A cysteine sits between a proline and a second cysteine on a loop of the bacterial peptidase M15A. That loop and a nearby helix bearing two histidines form most of the site addressed here by a nanobody.

Target sequence: MKYFELHEFRCPCCGRADMQSPFLTQLDQAREWAGVAFHINSGFRCAHHNRAVGGKPGSSHTLGLAVDLKAIESGSRFHMIRGLLQAGFKRIGVDVKRGFLHVDADASKPQQVMWGY

Starting nanobody: QVQLAESGGGLVQAGGSLRLSCAASGRTSSLYFMGWFRQAPGKERDFVAGIFIKDGVTYYADSVKGRFTITRDNYKNTLYLQMDSLKPEDTAVYYCKGLRPDRSTGRVLEVWGQGTLVTVSS

Modelled complex:
Amino acid sequence: MKYFELHEFRCPCCGRADMQSPFLTQLDQAREWAGVAFHINSGFRCAHHNRAVGGKPGSSHTLGLAVDLKAIESGSRFHMIRGLLQAGFKRIGVDVKRGFLHVDADASKPQQVMWGY
Amino acid sequence: QVQLAESGGGLVQAGGSLRLSCAASGRTSSLYFMGWFRQAPGKERDFVAGIFIKDGVTYYADSVKGRFTITRDNYKNTLYLQMDSLKPEDTAVYYCKGLRPDRSTGRVLEVWGQGTLVTVSS
């Protein structure tokens, strides 16, 4: 990876970072297009940690297909979303109030969607 | 907020046993996970064992399965690590870790103790 190290994606309870390689490649490309830094708030979650933090069963984080990115500043958030879309991500969640973006490559879920929290 | 204090480290012969303790104080009801990590000289901190507080489910690193046992006394808010059949490669500083949510941001916050040294001689 050009912009990330695997440890940035570790589950905080166990240290596992079972991320899918195609997802990481796609995220690296999105970072390149965005031209702004991506700070990983959450990457891989083991099943128990996902449940403990209120994640739903089947969360894309448990499959290594999702990240939550810090996105507080409005201009940076715009460029991050542009870069994510340019890299072909089709699922983006936006939480302006808490200042993060969720992005996943989970093909089993509705595609070409963006949602708020 | 939450403070963690480890104790029980020391020097022990290979094949011996030690029990580490981690006392949690402060707003301990916010913790949803506690665990042990260790750092050998020149290496990064590695996961050893963890317990989820609500359901009591435990996890172990492969290198310690069958030799180490994690337990928690909910009444005393104390985490224990029983280390049996110790090997020289278990030599490390052992750290207690807790996880809690940050209410204002929804992020996970990590809390660490100061560490306790375990030395296993051959």

Numbering runs sequentially along each chain, without an antibody scheme. Every structure here is computed, and every gain, loss or tie is an estimate rather than a measurement.

At the start, the nanobody's F33 and L99 lie against that cysteine, target C13, while its Y32, F52, V57 and Y59 cover the target helix from H48 to V53. Nanobody K97 hydrogen-bonds to the backbone of target P12, and E44 forms a salt bridge with target R10. Each mutant is compared with the parent, the best design so far.

G106→A, in CDR3, is superior by the score. The glycine only grazes target R98, whereas alanine rests against both R98 and F100. The added methyl probably fills a small gap, and may also stiffen the loop. This mutant becomes the parent.

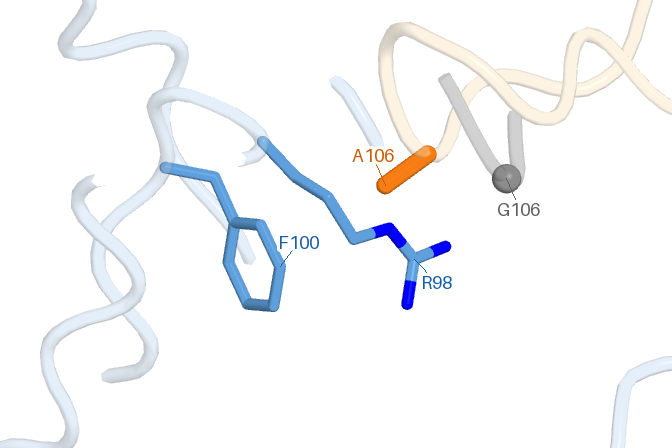
G106→A beside target R98 and F100, with the old side chain gray, the new one orange and target residues blue. The close-ups each come from a single predicted structure, whose polar contacts are dashed; the text goes by what most predictions agree on, which may be fewer bonds.

F52→I in CDR2 with L99→R in CDR3 is far inferior by the score. In the parent, F52 spans target C13, H48, H49 and A52, and L99 covers target P12 and C13. The mutant has no reliable modelled placement. A charged arginine seems ill suited to that nonpolar patch, but the pair cannot be separated here, and both are discarded.

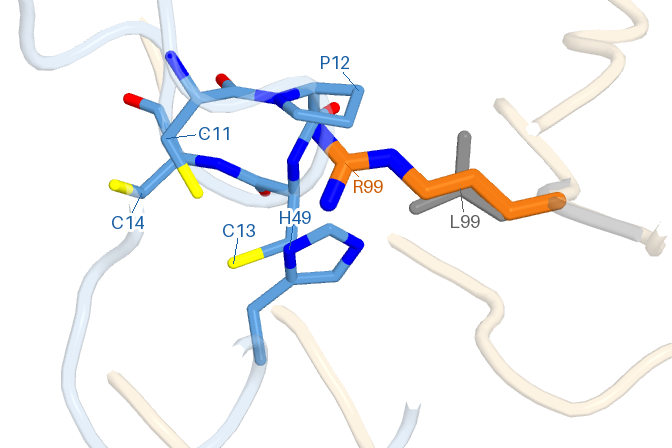
L99→R, laid onto the parent's pose, near target C11, P12, C13, C14 and H49.

F52→N alone gives a far inferior score, again without a dependable complex. A short polar amide probably cannot replace the greasy surface that phenylalanine offers to target C13 and the helix. The parent stays.

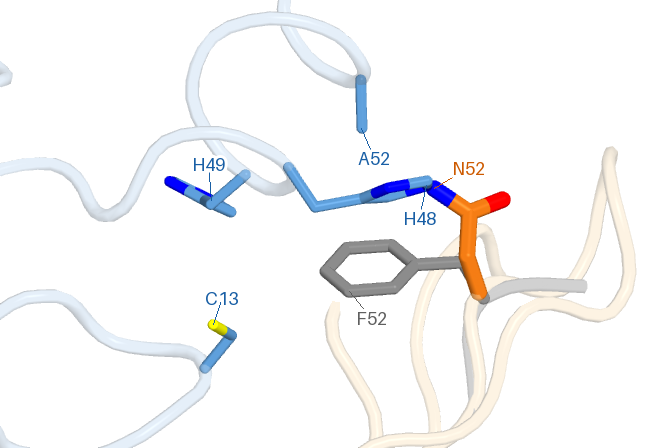
F52→N, laid onto the parent's pose, near target C13, H48, H49 and A52.

With F33→Y in CDR1, the mutant scores as superior. The ring still lies on target C13, and the new hydroxyl hydrogen-bonds to that residue's backbone. Adding a polar partner without giving up any ring contact is the likely benefit, and Y33 is carried forward.

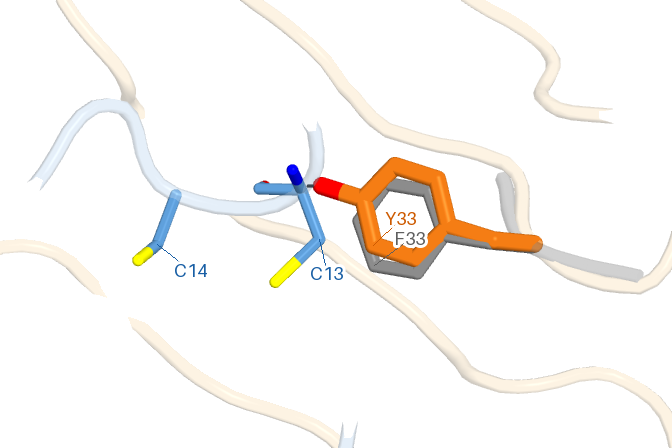
F33→Y beside target C13 and C14.

The combination of Y32→F and Y33→P in CDR1, Y59→F in CDR2 and K97→S in CDR3 proves far inferior. In the parent, these four residues hydrogen-bond to target H49, the C13 backbone, H48 and the P12 backbone, respectively. The substitutions remove or shorten all those bonding groups, and proline may distort CDR1. No credible pose emerges, no single substitution can be blamed, and none is kept.

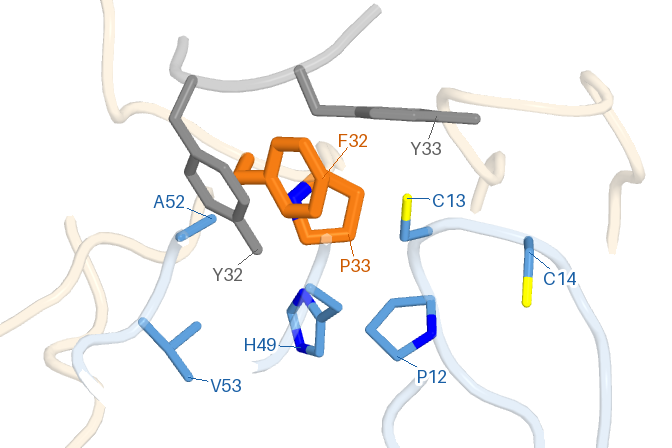
Y32→F and Y33→P near target P12, C13, C14, H49, A52 and V53.

Y33→D by itself is far inferior by the score and leaves the placement uncertain. Aspartate is polar, but it lacks both the reach of tyrosine and the ring that covers target C13. Since phenylalanine supports a complex here, losing the ring or introducing a charge probably matters more than losing the hydrogen bond. Y33 remains.

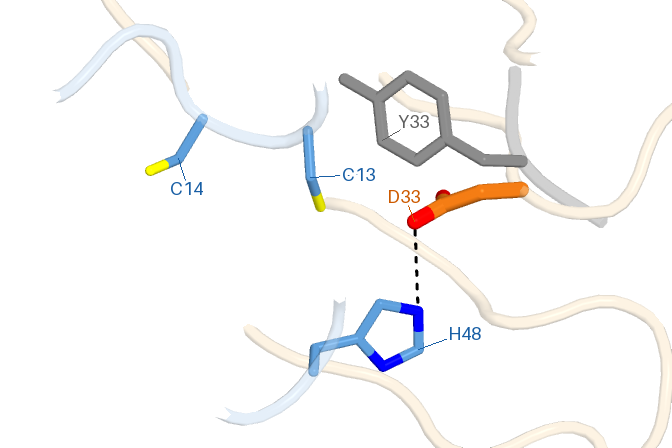
Y33→D near target C13, C14 and H48.

Pairing F52→I with L109→I in CDR3 yields a superior score. Isoleucine 52 keeps target H48 and A52 but gives up C13 and H49, while position 109 makes no lasting target contact in either form. Elsewhere, nanobody F37 reaches target C14, Y59 reaches target C13, and D55 forms a salt bridge with target R51. These gains may offset the smaller side chain, though neither substitution can claim them alone. This mutant becomes the parent, and it points suspicion at L99→R in the earlier pairing.

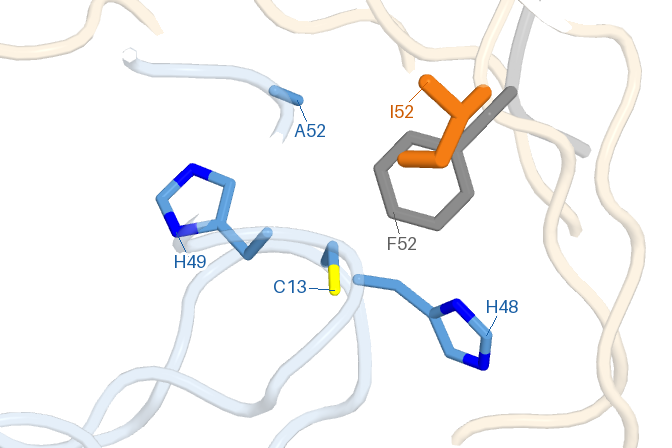
F52→I beside target C13, H48, H49 and A52.

Reverting Y33→F and A106→G together is far inferior. The ring at 33 stays on target C13 but loses its hydrogen bond, and glycine no longer reaches target F100. Nanobody V108 picks up target P12, while F37 leaves target C14. The drop agrees with the earlier separate gains from the hydroxyl and the methyl, and both are retained.

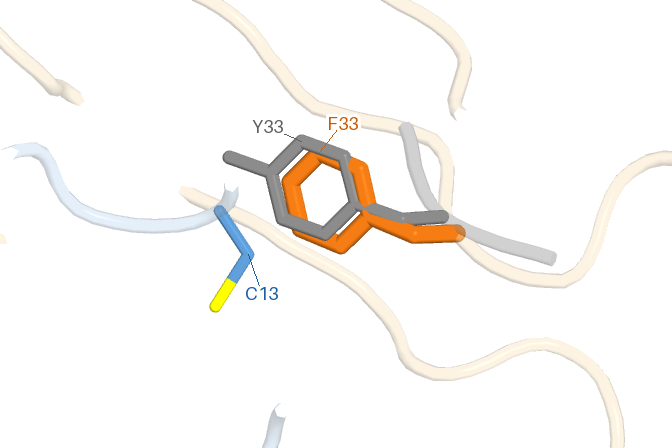
Y33→F beside target C13.

A mutant carrying M34→E in CDR1, I52→F in CDR2, and R107→I and V108→T in CDR3 is far inferior by the score. F52 regains target C13 and H49, I107 lies on target N41 as arginine did, and T108 settles on target P12. The nanobody loses its D55 salt bridge and the contact of Y59 with target C13. These exchanges do not clearly explain so large a fall. Position 34 has no steady target contact and usually faces a nanobody's core, so a buried glutamate is one possible cause. The parent is unchanged.

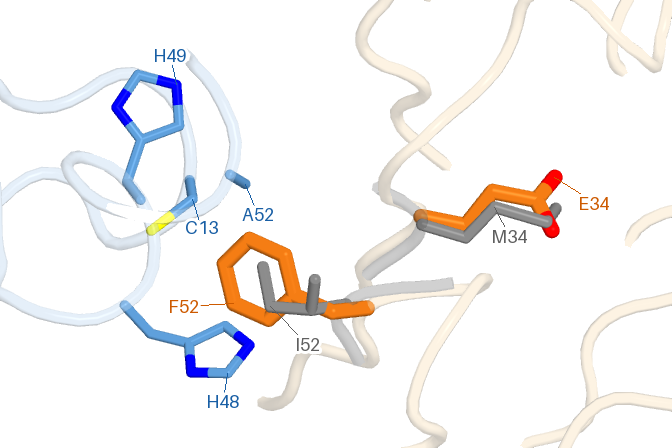
I52→F and M34→E, shown with target C13, H48, H49 and A52.

I52→F with P101→Y in CDR3 scores about level with the parent. Phenylalanine recovers its broad footprint, tyrosine reaches target V53 where proline made no steady contact, and nanobody V108 meets target P12. However, the contacts that F37, D55 and Y59 gained in the parent disappear. Gains and losses seem to cancel, and the mutant is not adopted.

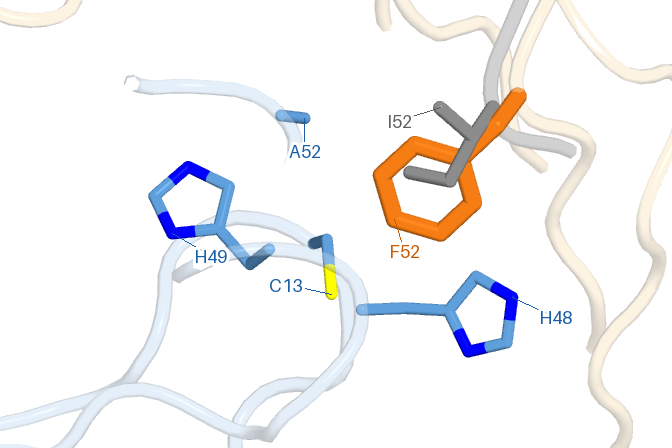
I52→F beside target C13, H48, H49 and A52.

Y32→S in CDR1, V57→Q and Y59→G in CDR2, and S104→D in CDR3 together score as far inferior. In the parent, Y32 covers target H49, A52 and V53, and Y59 covers target C13 and H48. V57 only skims target H48 and R51, and S104 skims target R98. The mutant cannot be placed reliably, plausibly because two large rings vanish at once, and it is dropped.

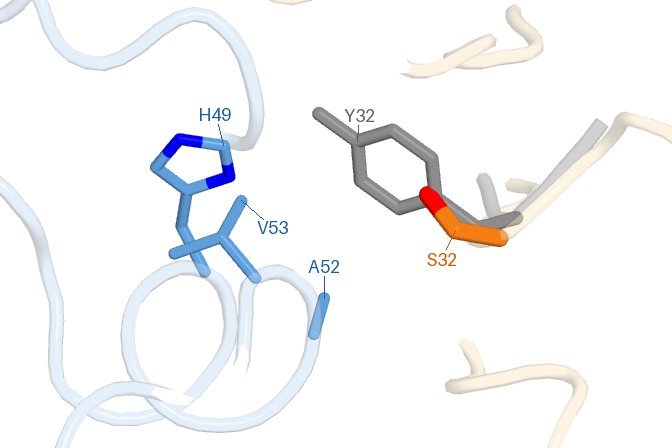
Y32→S near target H49, A52 and V53.

T105→L, in CDR3, leaves the score essentially unchanged. Threonine brushes target R98, and leucine does little more against R98 and I72, although nanobody E110 now meets target P12. Extra nonpolar bulk seems to earn little when it finds no surface to settle on. T105 stays.

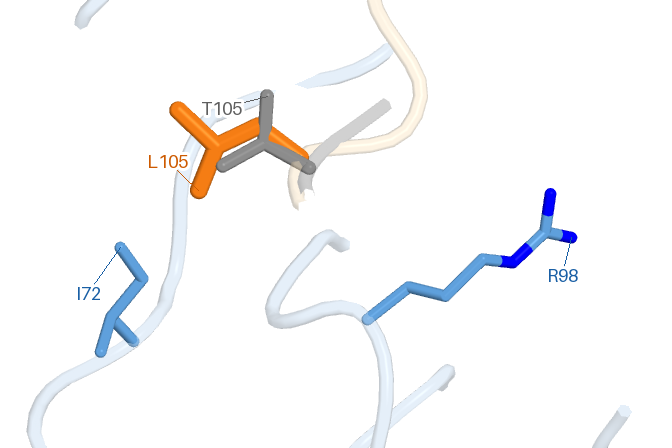
T105→L beside target I72 and R98.

Changing CDR3 with K97→W, A106→G, R107→Q and E110→V makes the mutant far inferior, with no trustworthy pose. Tryptophan replaces the slender lysine that bonds to the backbone of target P12, and glycine removes the methyl on target F100. The other substitutions alter a contact with target N41 and a glancing one with P12. Crowding at 97 is plausible but not isolated, and the parent stands.

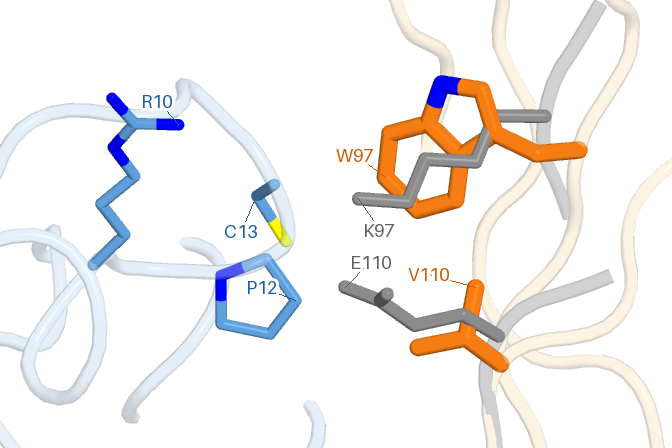
K97→W and E110→V near target R10, P12 and C13.

The set I52→F, Y59→F, P101→Y and R107→I is superior by the score. F52 again spans target C13 and the helix, Y101 reaches target V53, F59 keeps target H48 but leaves C13, and I107 holds the contact with target N41. Nanobody V108 gains target P12 as F37 loses target C14. Because I52→F with P101→Y only tied this same parent, the advantage appears to come from adding Y59→F, R107→I or both. Neither adds a contact, but shedding polar groups may lower the cost of excluding water. All four are carried forward.

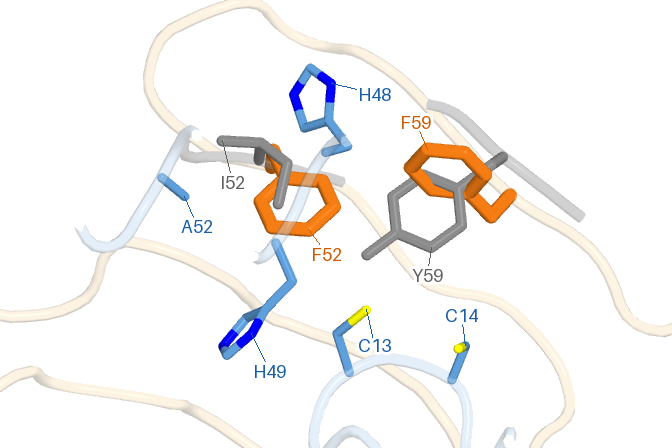
I52→F and Y59→F beside target C13, C14, H48, H49 and A52.

Y32→T on its own is inferior by the score. Tyrosine hydrogen-bonds to target H49 and lies across H49, A52 and V53, whereas threonine makes no lasting contact. Nanobody V108 now touches target H49, apparently without making up the loss. Threonine has a hydroxyl too, but seems too short to deliver it. Y32 is kept.

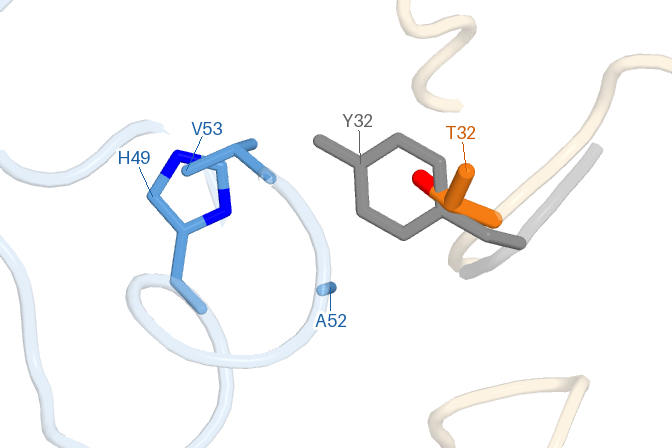
Y32→T beside target H49, A52 and V53.

For F52→S, the score is far inferior. Serine retains only target H48, giving up C13, H49 and A52, and nanobody F59 reaching target C13 does not rescue it. Like asparagine, it suggests that this position needs nonpolar bulk. F52 is retained.

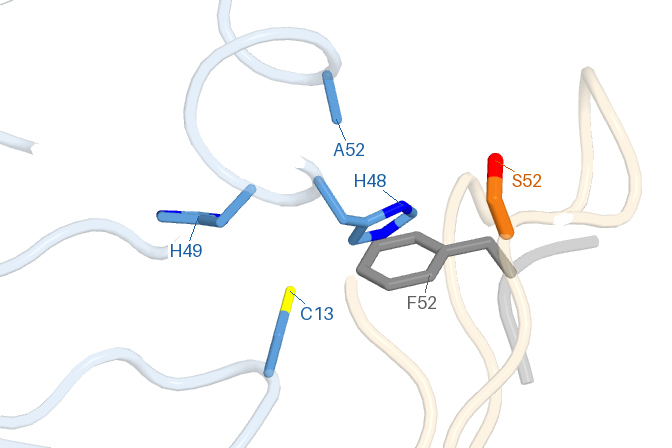
F52→S beside target C13, H48, H49 and A52.

The best design overall is the parent carrying F33→Y, Y59→F, P101→Y, G106→A, R107→I and L109→I, with phenylalanine restored at 52. It is far superior to the start by the score, and its interface is predicted with confidence.

Final nanobody: QVQLAESGGGLVQAGGSLRLSCAASGRTSSLYYMGWFRQAPGKERDFVAGIFIKDGVTFYADSVKGRFTITRDNYKNTLYLQMDSLKPEDTAVYYCKGLRYDRSTAIVIEVWGQGTLVTVSS

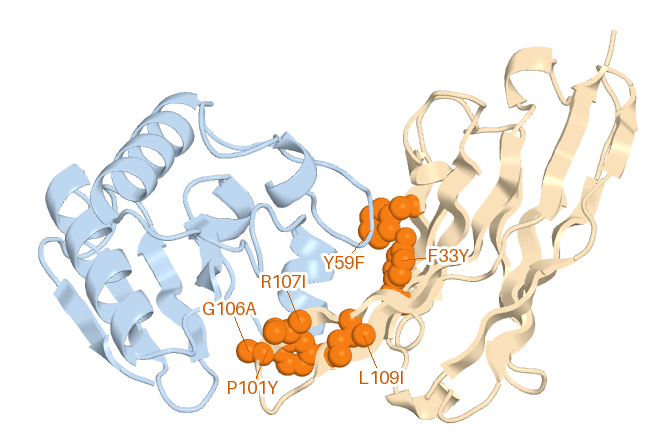
The whole final complex, with the target pale blue, the nanobody pale orange and side chains that differ from the start as orange spheres.

For this target, the predictions favor a binder that covers the cysteine loop and the histidine helix with rings and nonpolar side chains, supported by a few well-placed hydrogen bonds. The clearest preferences in the nanobody are tyrosine at 32 against target H49, tyrosine at 33 bonding to the backbone of target C13, a sizeable hydrophobe at 52 (phenylalanine, or isoleucine in a suitable background), and alanine over glycine at 106 against target F100.

Nanobody K97 and L99 at target P12 are worth keeping, though they are changed only in combination. The best design also places F59 on target H48, Y101 on V53 and I107 on N41, none tested alone, and retains the untested framework contacts of E44 with target R10 and F47 with target C13 and C14. The predictions disfavor small or polar replacements for the rings at 32, 33 and 52 and, less certainly, new charges at 34 or 99, while extra bulk at 105 brings no expected gain.